# An antibody Fv against a Ruminococcus helix-turn-helix regulator

A serine in a short loop between two helices sits at the centre of this site, with a lysine-rich helix on one side and polar threonines and a glutamine on the other. The target is a helix-turn-helix transcriptional regulator from Ruminococcus, possibly a single domain of it, and the binder is an antibody Fv. All structures and changes in binding described here come from computation, not from experiment.

Target: MPAKKITANDVISKRLRSIRAGNDITQAKIAKRLSMTQTAVSRWERQFGTMNAEQIVTYCKIIGANPEEIFAEYCRERSVRR

Starting design: VH: QVQLVQSGAEVKKPGSSVKVSCKASGGTLSKSVISWVRQAPGQGLEWMGWINPKISYINYAQKFQGRVIITADESSNTAYMELNSLKSEDTAVYYCAKTKAIYDDDDPTYFIGALDIWGQGTMVTVSS VL: DIVLTQTPLSLPVSLGDQASISCRSSQSLLDDDGDNLLHWYLQKPGQSPKLLIYKASNRESGVPDRFSGSGSGTDFTLKISRVEAEDLGVYFCSQKDEDGPLTFGAGTKLELK

Numbering runs sequentially along each chain, and binder residues are labelled heavy or light. That serine is target S35, touched at the start by heavy V33, W50 and F111. Each variant is built on the best design so far, the incumbent, and compared with it.

## 1. Light E98W

According to the structural model, light E98W decreases binding to the target. The CDR-L3 glutamate packs against target A31, whereas the tryptophan lies against target K32. Removing a negative charge beside a lysine-rich helix may cost more than the ring recovers. The starting design remains the incumbent.

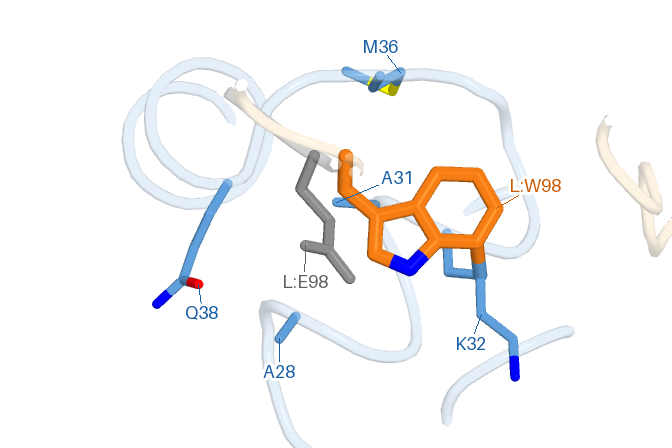
Light E98W near target A28, A31, K32, M36 and Q38, with the old side chain gray, the new one orange and target residues blue. Each close-up shows one of several predicted models, with close polar atoms joined by dashes; some don't hold up in repeat predictions, and the text doesn't count them.

## 2. Heavy P108W

With heavy P108W, predicted binding improves. The CDR-H3 proline makes no lasting contact, while the tryptophan reaches target R33 and I62. A broad ring suits both an arginine side chain and a hydrophobic neighbour, which plausibly explains the gain.

Elsewhere, heavy F111 gains a backbone-to-backbone hydrogen bond with target K32 and packing on R33, and light D99 gains a hydrogen bond to target T39. The mutation is carried forward.

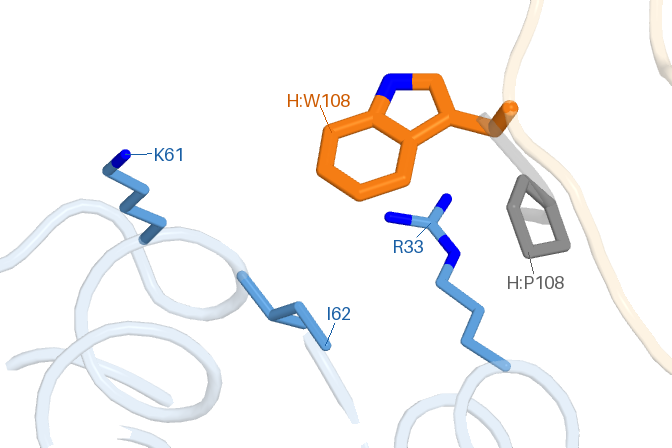
Heavy P108W with target R33, K61 and I62, the old binder superimposed on the new pose.

## 3. Heavy N52Y

Heavy N52Y lowers the computed affinity. The CDR-H2 asparagine hydrogen-bonds to the backbone of target L34, and tyrosine merely packs against that residue. Heavy K54 also loses a salt bridge to target E54, and light D99 loses its hydrogen bonds to target T39. The spread of these losses suggests that the larger side chain shifts the binder's seating. Asparagine stays.

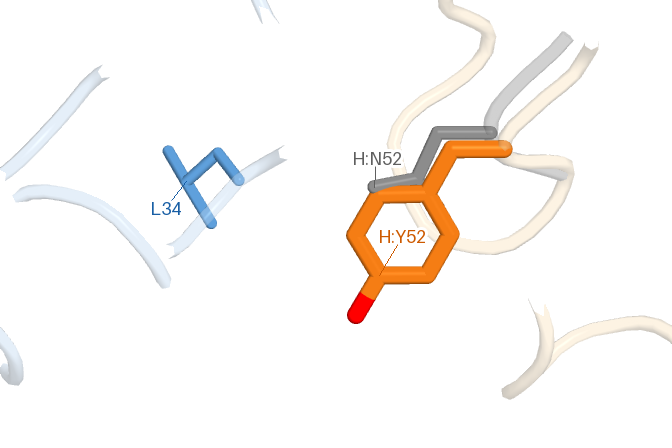
Heavy N52Y beside target L34.

## 4. Light D97H

Should the binder carry light D97H, its affinity is expected to rise. Neither side chain holds a steady contact with the target, so direct contacts do not explain the result. Nearby light D99 gains packing on target T37 and Q38, which may reflect a better-arranged CDR-L3. Histidine joins heavy W108 in the incumbent.

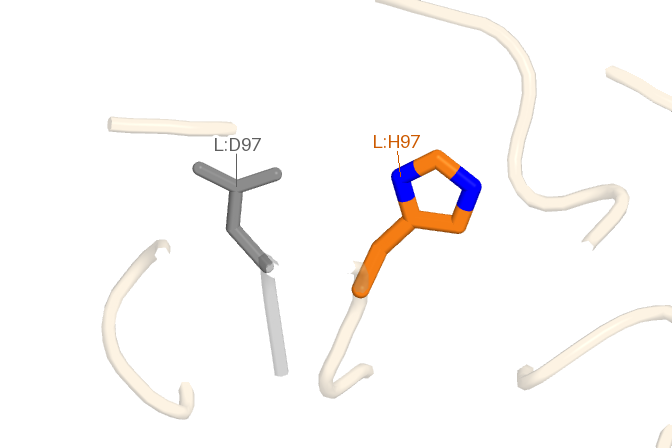
Light D97H, with no target residue close enough to draw.

## 5. Heavy N59S

In the model, heavy N59S leaves binding essentially unaffected. The CDR-H2 asparagine only grazes target T37, and the shorter serine has no stable contact. So marginal an interaction apparently contributes little, and the incumbent keeps its asparagine.

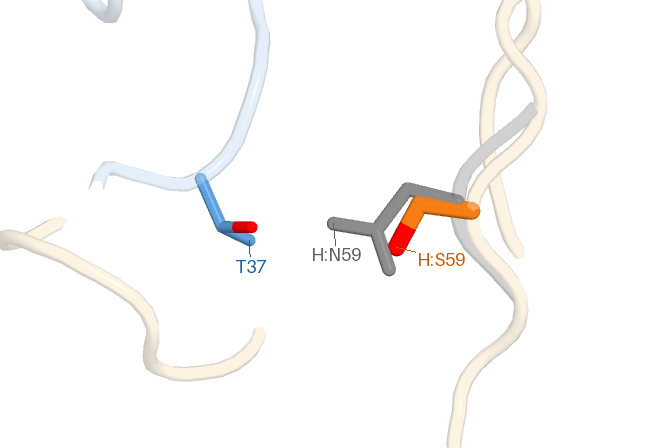
Heavy N59S near target T37.

## 6. Heavy F111L

With heavy F111L, modelled binding weakens. The CDR-H3 phenylalanine packs on target R33 and S35, and its backbone hydrogen-bonds to that of target K32. Leucine maintains none of this. Hydrophobicity alone seems insufficient, and the shape of the ring probably helps hold the loop's backbone against the target. Phenylalanine is retained.

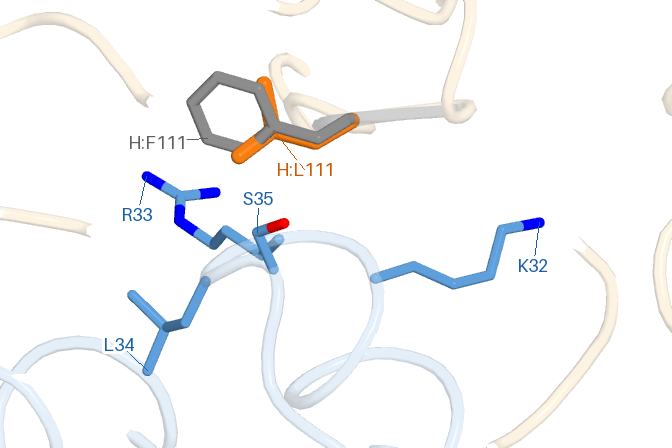
Heavy F111L with target K32, R33, L34 and S35.

## 7. Heavy N52R + light D33Y

Heavy N52R + light D33Y sharply lowers predicted affinity. In the incumbent, heavy N52 bonds to the backbone of target L34, and light D33 in CDR-L1 forms a salt bridge with target K32. The variant cannot be placed reliably on the target, so its contacts are unknown.

The pair adds bulk and positive charge at a mostly basic surface, a plausible mismatch, but neither mutation can be singled out. Both are dropped.

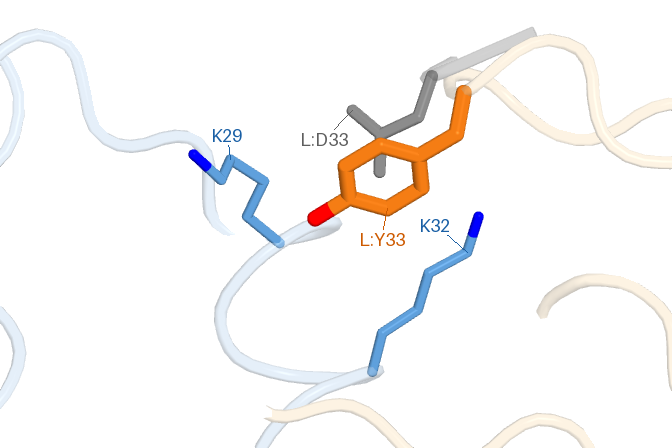
Light D33Y with target K29 and K32.

## 8. Heavy V33N

Should the binder carry heavy V33N, its affinity is predicted to fall. The CDR-H1 valine packs against target S35, and asparagine keeps that packing while adding a hydrogen bond. The contacts alone do not account for the decline. One possibility is that burying a polar amide costs more than the bond repays. Valine stays.

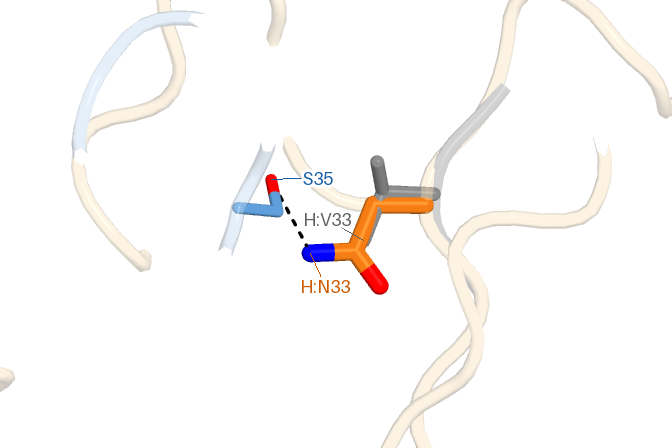
Heavy V33N against target S35.

## 9. Light D99Y

The structural model has light D99Y decreasing binding. This CDR-L3 aspartate packs on target T37 and Q38, and hydrogen-bonds to the backbones of Q38 and T39 and to the T39 side chain. A small carboxylate suits the start of a helix, where backbone amides lack partners.

Tyrosine packs on and bonds to target Q38 alone. New packing elsewhere, of heavy F111 on target L34 and light E98 on target A28, apparently fails to compensate. The incumbent is unchanged.

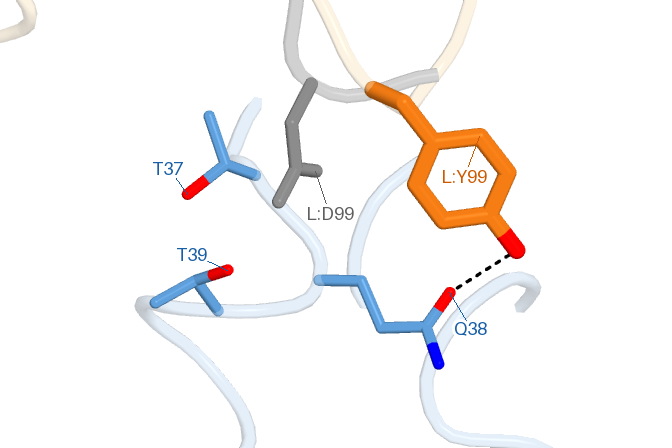
Light D99Y with target T37, Q38 and T39.

## 10. Heavy Y57K + light D99T

With heavy Y57K + light D99T, computed binding weakens severely. Heavy Y57 in CDR-H2 packs on target M36 and A40 and hydrogen-bonds to both the backbone and side chain of T37. Light D99 holds the adjoining stretch, target T37 to T39.

The model finds no dependable arrangement for the new complex. Disturbing both grips on one segment is a likely cause, though their shares cannot be separated. Neither mutation is kept.

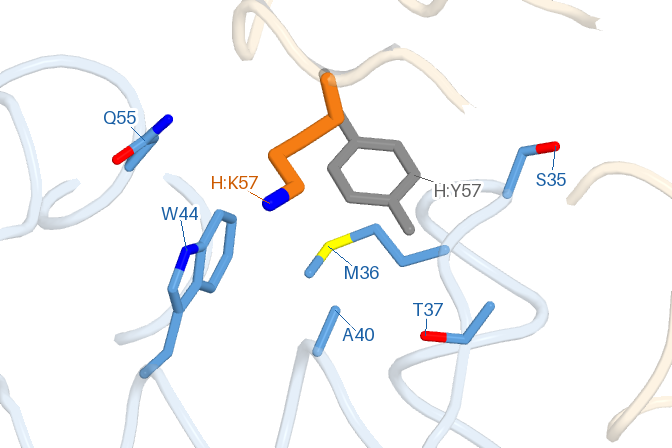
Heavy Y57K with target S35, M36, T37, A40, W44 and Q55.

## 11. Heavy F111W

Heavy F111W lowers the modelled affinity. Tryptophan preserves the backbone bond to target K32 and the packing on S35, but rests on target L34 in place of R33. Leucine also gives up R33, so this position seems to need the particular fit of phenylalanine, which stays.

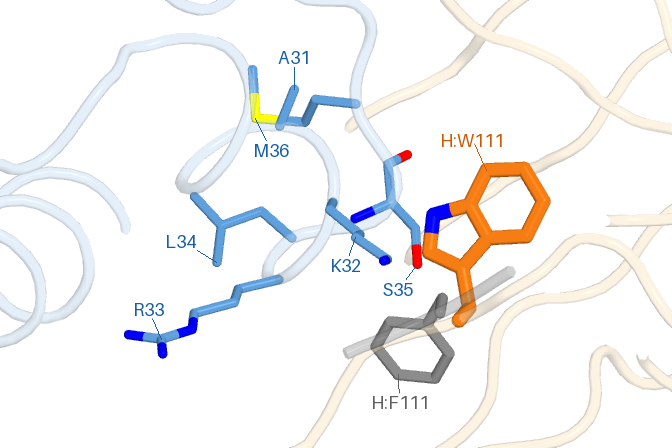
Heavy F111W with target A31, K32, R33, L34, S35 and M36.

## 12. Light D31T

Should the binder carry light D31T, a fall in affinity is expected. The CDR-L1 aspartate forms a salt bridge with target K32, while the neutral threonine makes no persistent contact. Light D33 also pairs with that lysine, but appears unable to cover the loss. Aspartate is retained.

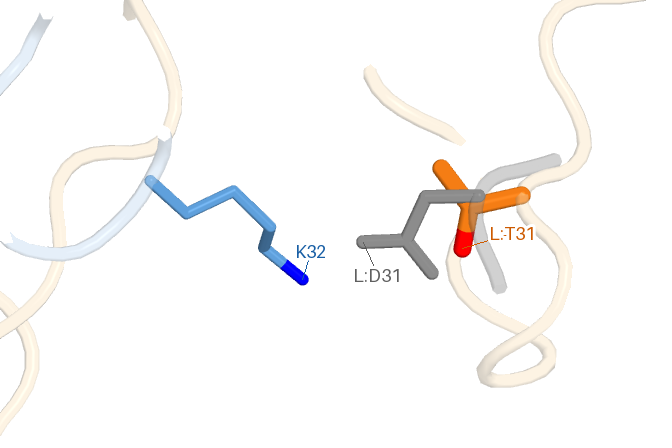
Light D31T near target K32.

## 13. Heavy Y57V

According to the model, heavy Y57V greatly decreases binding. Valine still packs on target M36 and now touches W44, but it loses the tyrosine's contact with target A40 and its hydrogen bonds to T37. Heavy I55 also loses its packing on target W44, while heavy W50 gains a hydrogen bond to target S35.

A short hydrophobe seems unable to replace a side chain that offers both a ring and a distant hydroxyl. The mutation is dropped.

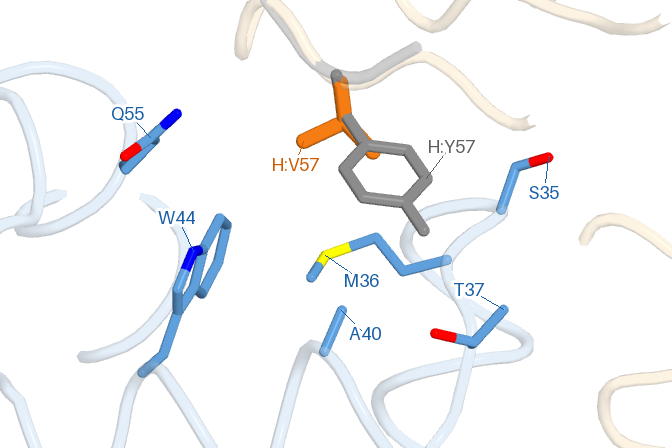
Heavy Y57V with target S35, M36, T37, A40, W44 and Q55.

## 14. Heavy V33Y

With heavy V33Y, predicted binding weakens drastically. Where valine simply packs on target S35, tyrosine packs on L34 and S35 and hydrogen-bonds to both backbones. Heavy F111 gains a bond from its backbone to target S35.

However, heavy W50 and N52 lose their bonds to the backbones of target S35 and L34, respectively, and heavy I55 no longer packs on L34. The ring appears to displace established CDR-H2 contacts. As with asparagine, extra hydrogen bonding here brings no benefit, and valine stays.

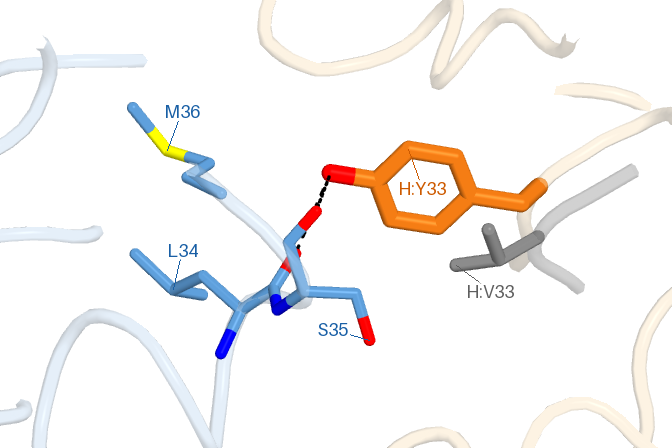
Heavy V33Y with target L34, S35 and M36.

## 15. Heavy T99I + heavy Y110I

Heavy T99I + heavy Y110I raises the computed affinity. Both positions lie in CDR-H3. Heavy T99 has no steady contact, and its replacement just brushes target S35. Heavy I110 packs on target K32 and R33, as the tyrosine does.

The contacts change too little to explain the gain, although isoleucine may fit more snugly against the aliphatic stems of those basic residues. Neither mutation is tested alone, so they share the credit and enter the incumbent together.

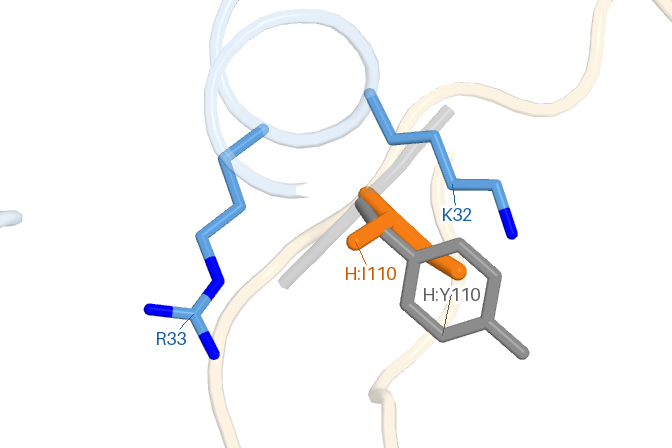
Heavy Y110I with target K32 and R33.

## 16. Heavy Y57S

Should the binder carry heavy Y57S, its affinity is predicted to fall steeply. Serine only skims target M36, giving up the packing on A40 and the hydrogen bonds to T37. It has a hydroxyl but presumably lacks the reach to use it. Together with valine, it suggests that the position needs length, packing surface and a polar tip in one side chain. Tyrosine is retained.

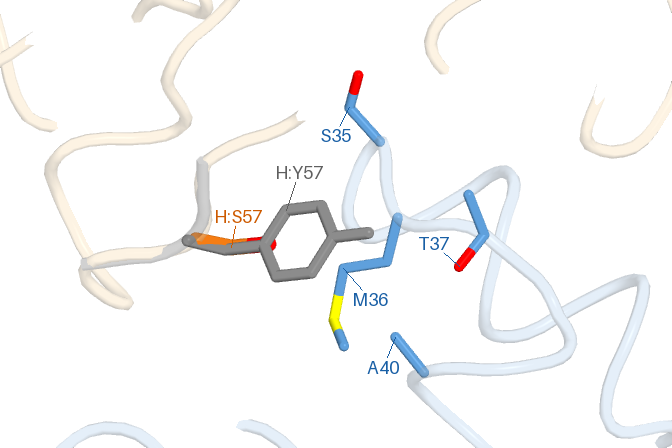
Heavy Y57S with target S35, M36, T37 and A40.

## The final design

The best design carries heavy T99I + P108W + Y110I and light D97H. It is predicted to bind far better than the starting design, and its interface is modelled with confidence.

Final design: VH: QVQLVQSGAEVKKPGSSVKVSCKASGGTLSKSVISWVRQAPGQGLEWMGWINPKISYINYAQKFQGRVIITADESSNTAYMELNSLKSEDTAVYYCAKIKAIYDDDDWTIFIGALDIWGQGTMVTVSS VL: DIVLTQTPLSLPVSLGDQASISCRSSQSLLDDDGDNLLHWYLQKPGQSPKLLIYKASNRESGVPDRFSGSGSGTDFTLKISRVEAEDLGVYFCSQKHEDGPLTFGAGTKLELK

In this complex, heavy W108 packs on target K61 as well as R33 and I62. Heavy D104 and D106, neither of them mutated, form salt bridges with target R33 that the starting design lacks.

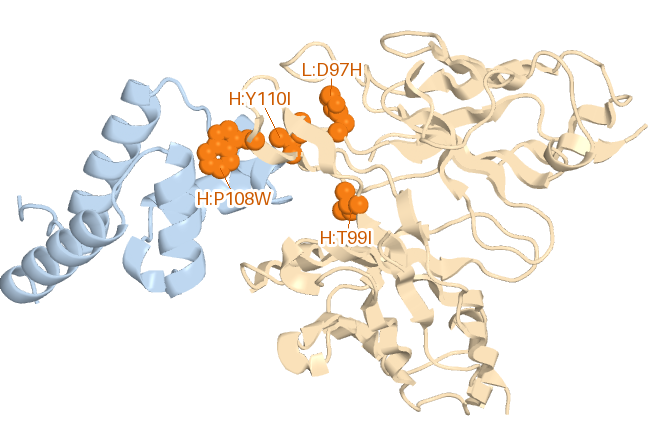
The whole final complex, with the target pale blue, the binder pale orange and side chains that differ from the start as orange spheres.

## What this target wants from a binder

Around target K32 and R33, the predictions favor acidic partners combined with well-fitted nonpolar packing. That means aspartate at light 31, tryptophan at heavy 108 and phenylalanine at heavy 111. Light D33 adds a salt bridge, though it is never changed alone, and the isoleucines at heavy 99 and 110 are supported only as a pair.

Along target L34 to T39, they favor precise hydrogen bonding, much of it to the backbone, from heavy N52, heavy Y57 and light D99, with a compact valine at heavy 33. Heavy W50 and I55 also engage this stretch but remain untested. In CDR-L3, histidine at light 97 appears to help indirectly and light E98 is better kept, while heavy 59 tolerates serine.

The predictions argue most strongly against shortening heavy Y57 or crowding target S35 with a ring at heavy 33. They also discourage removing the light-chain acids at 31, 98 and 99. Added bulk is favored where it reaches unused surface, as at heavy 108, and disfavored where it displaces contacts the binder already makes.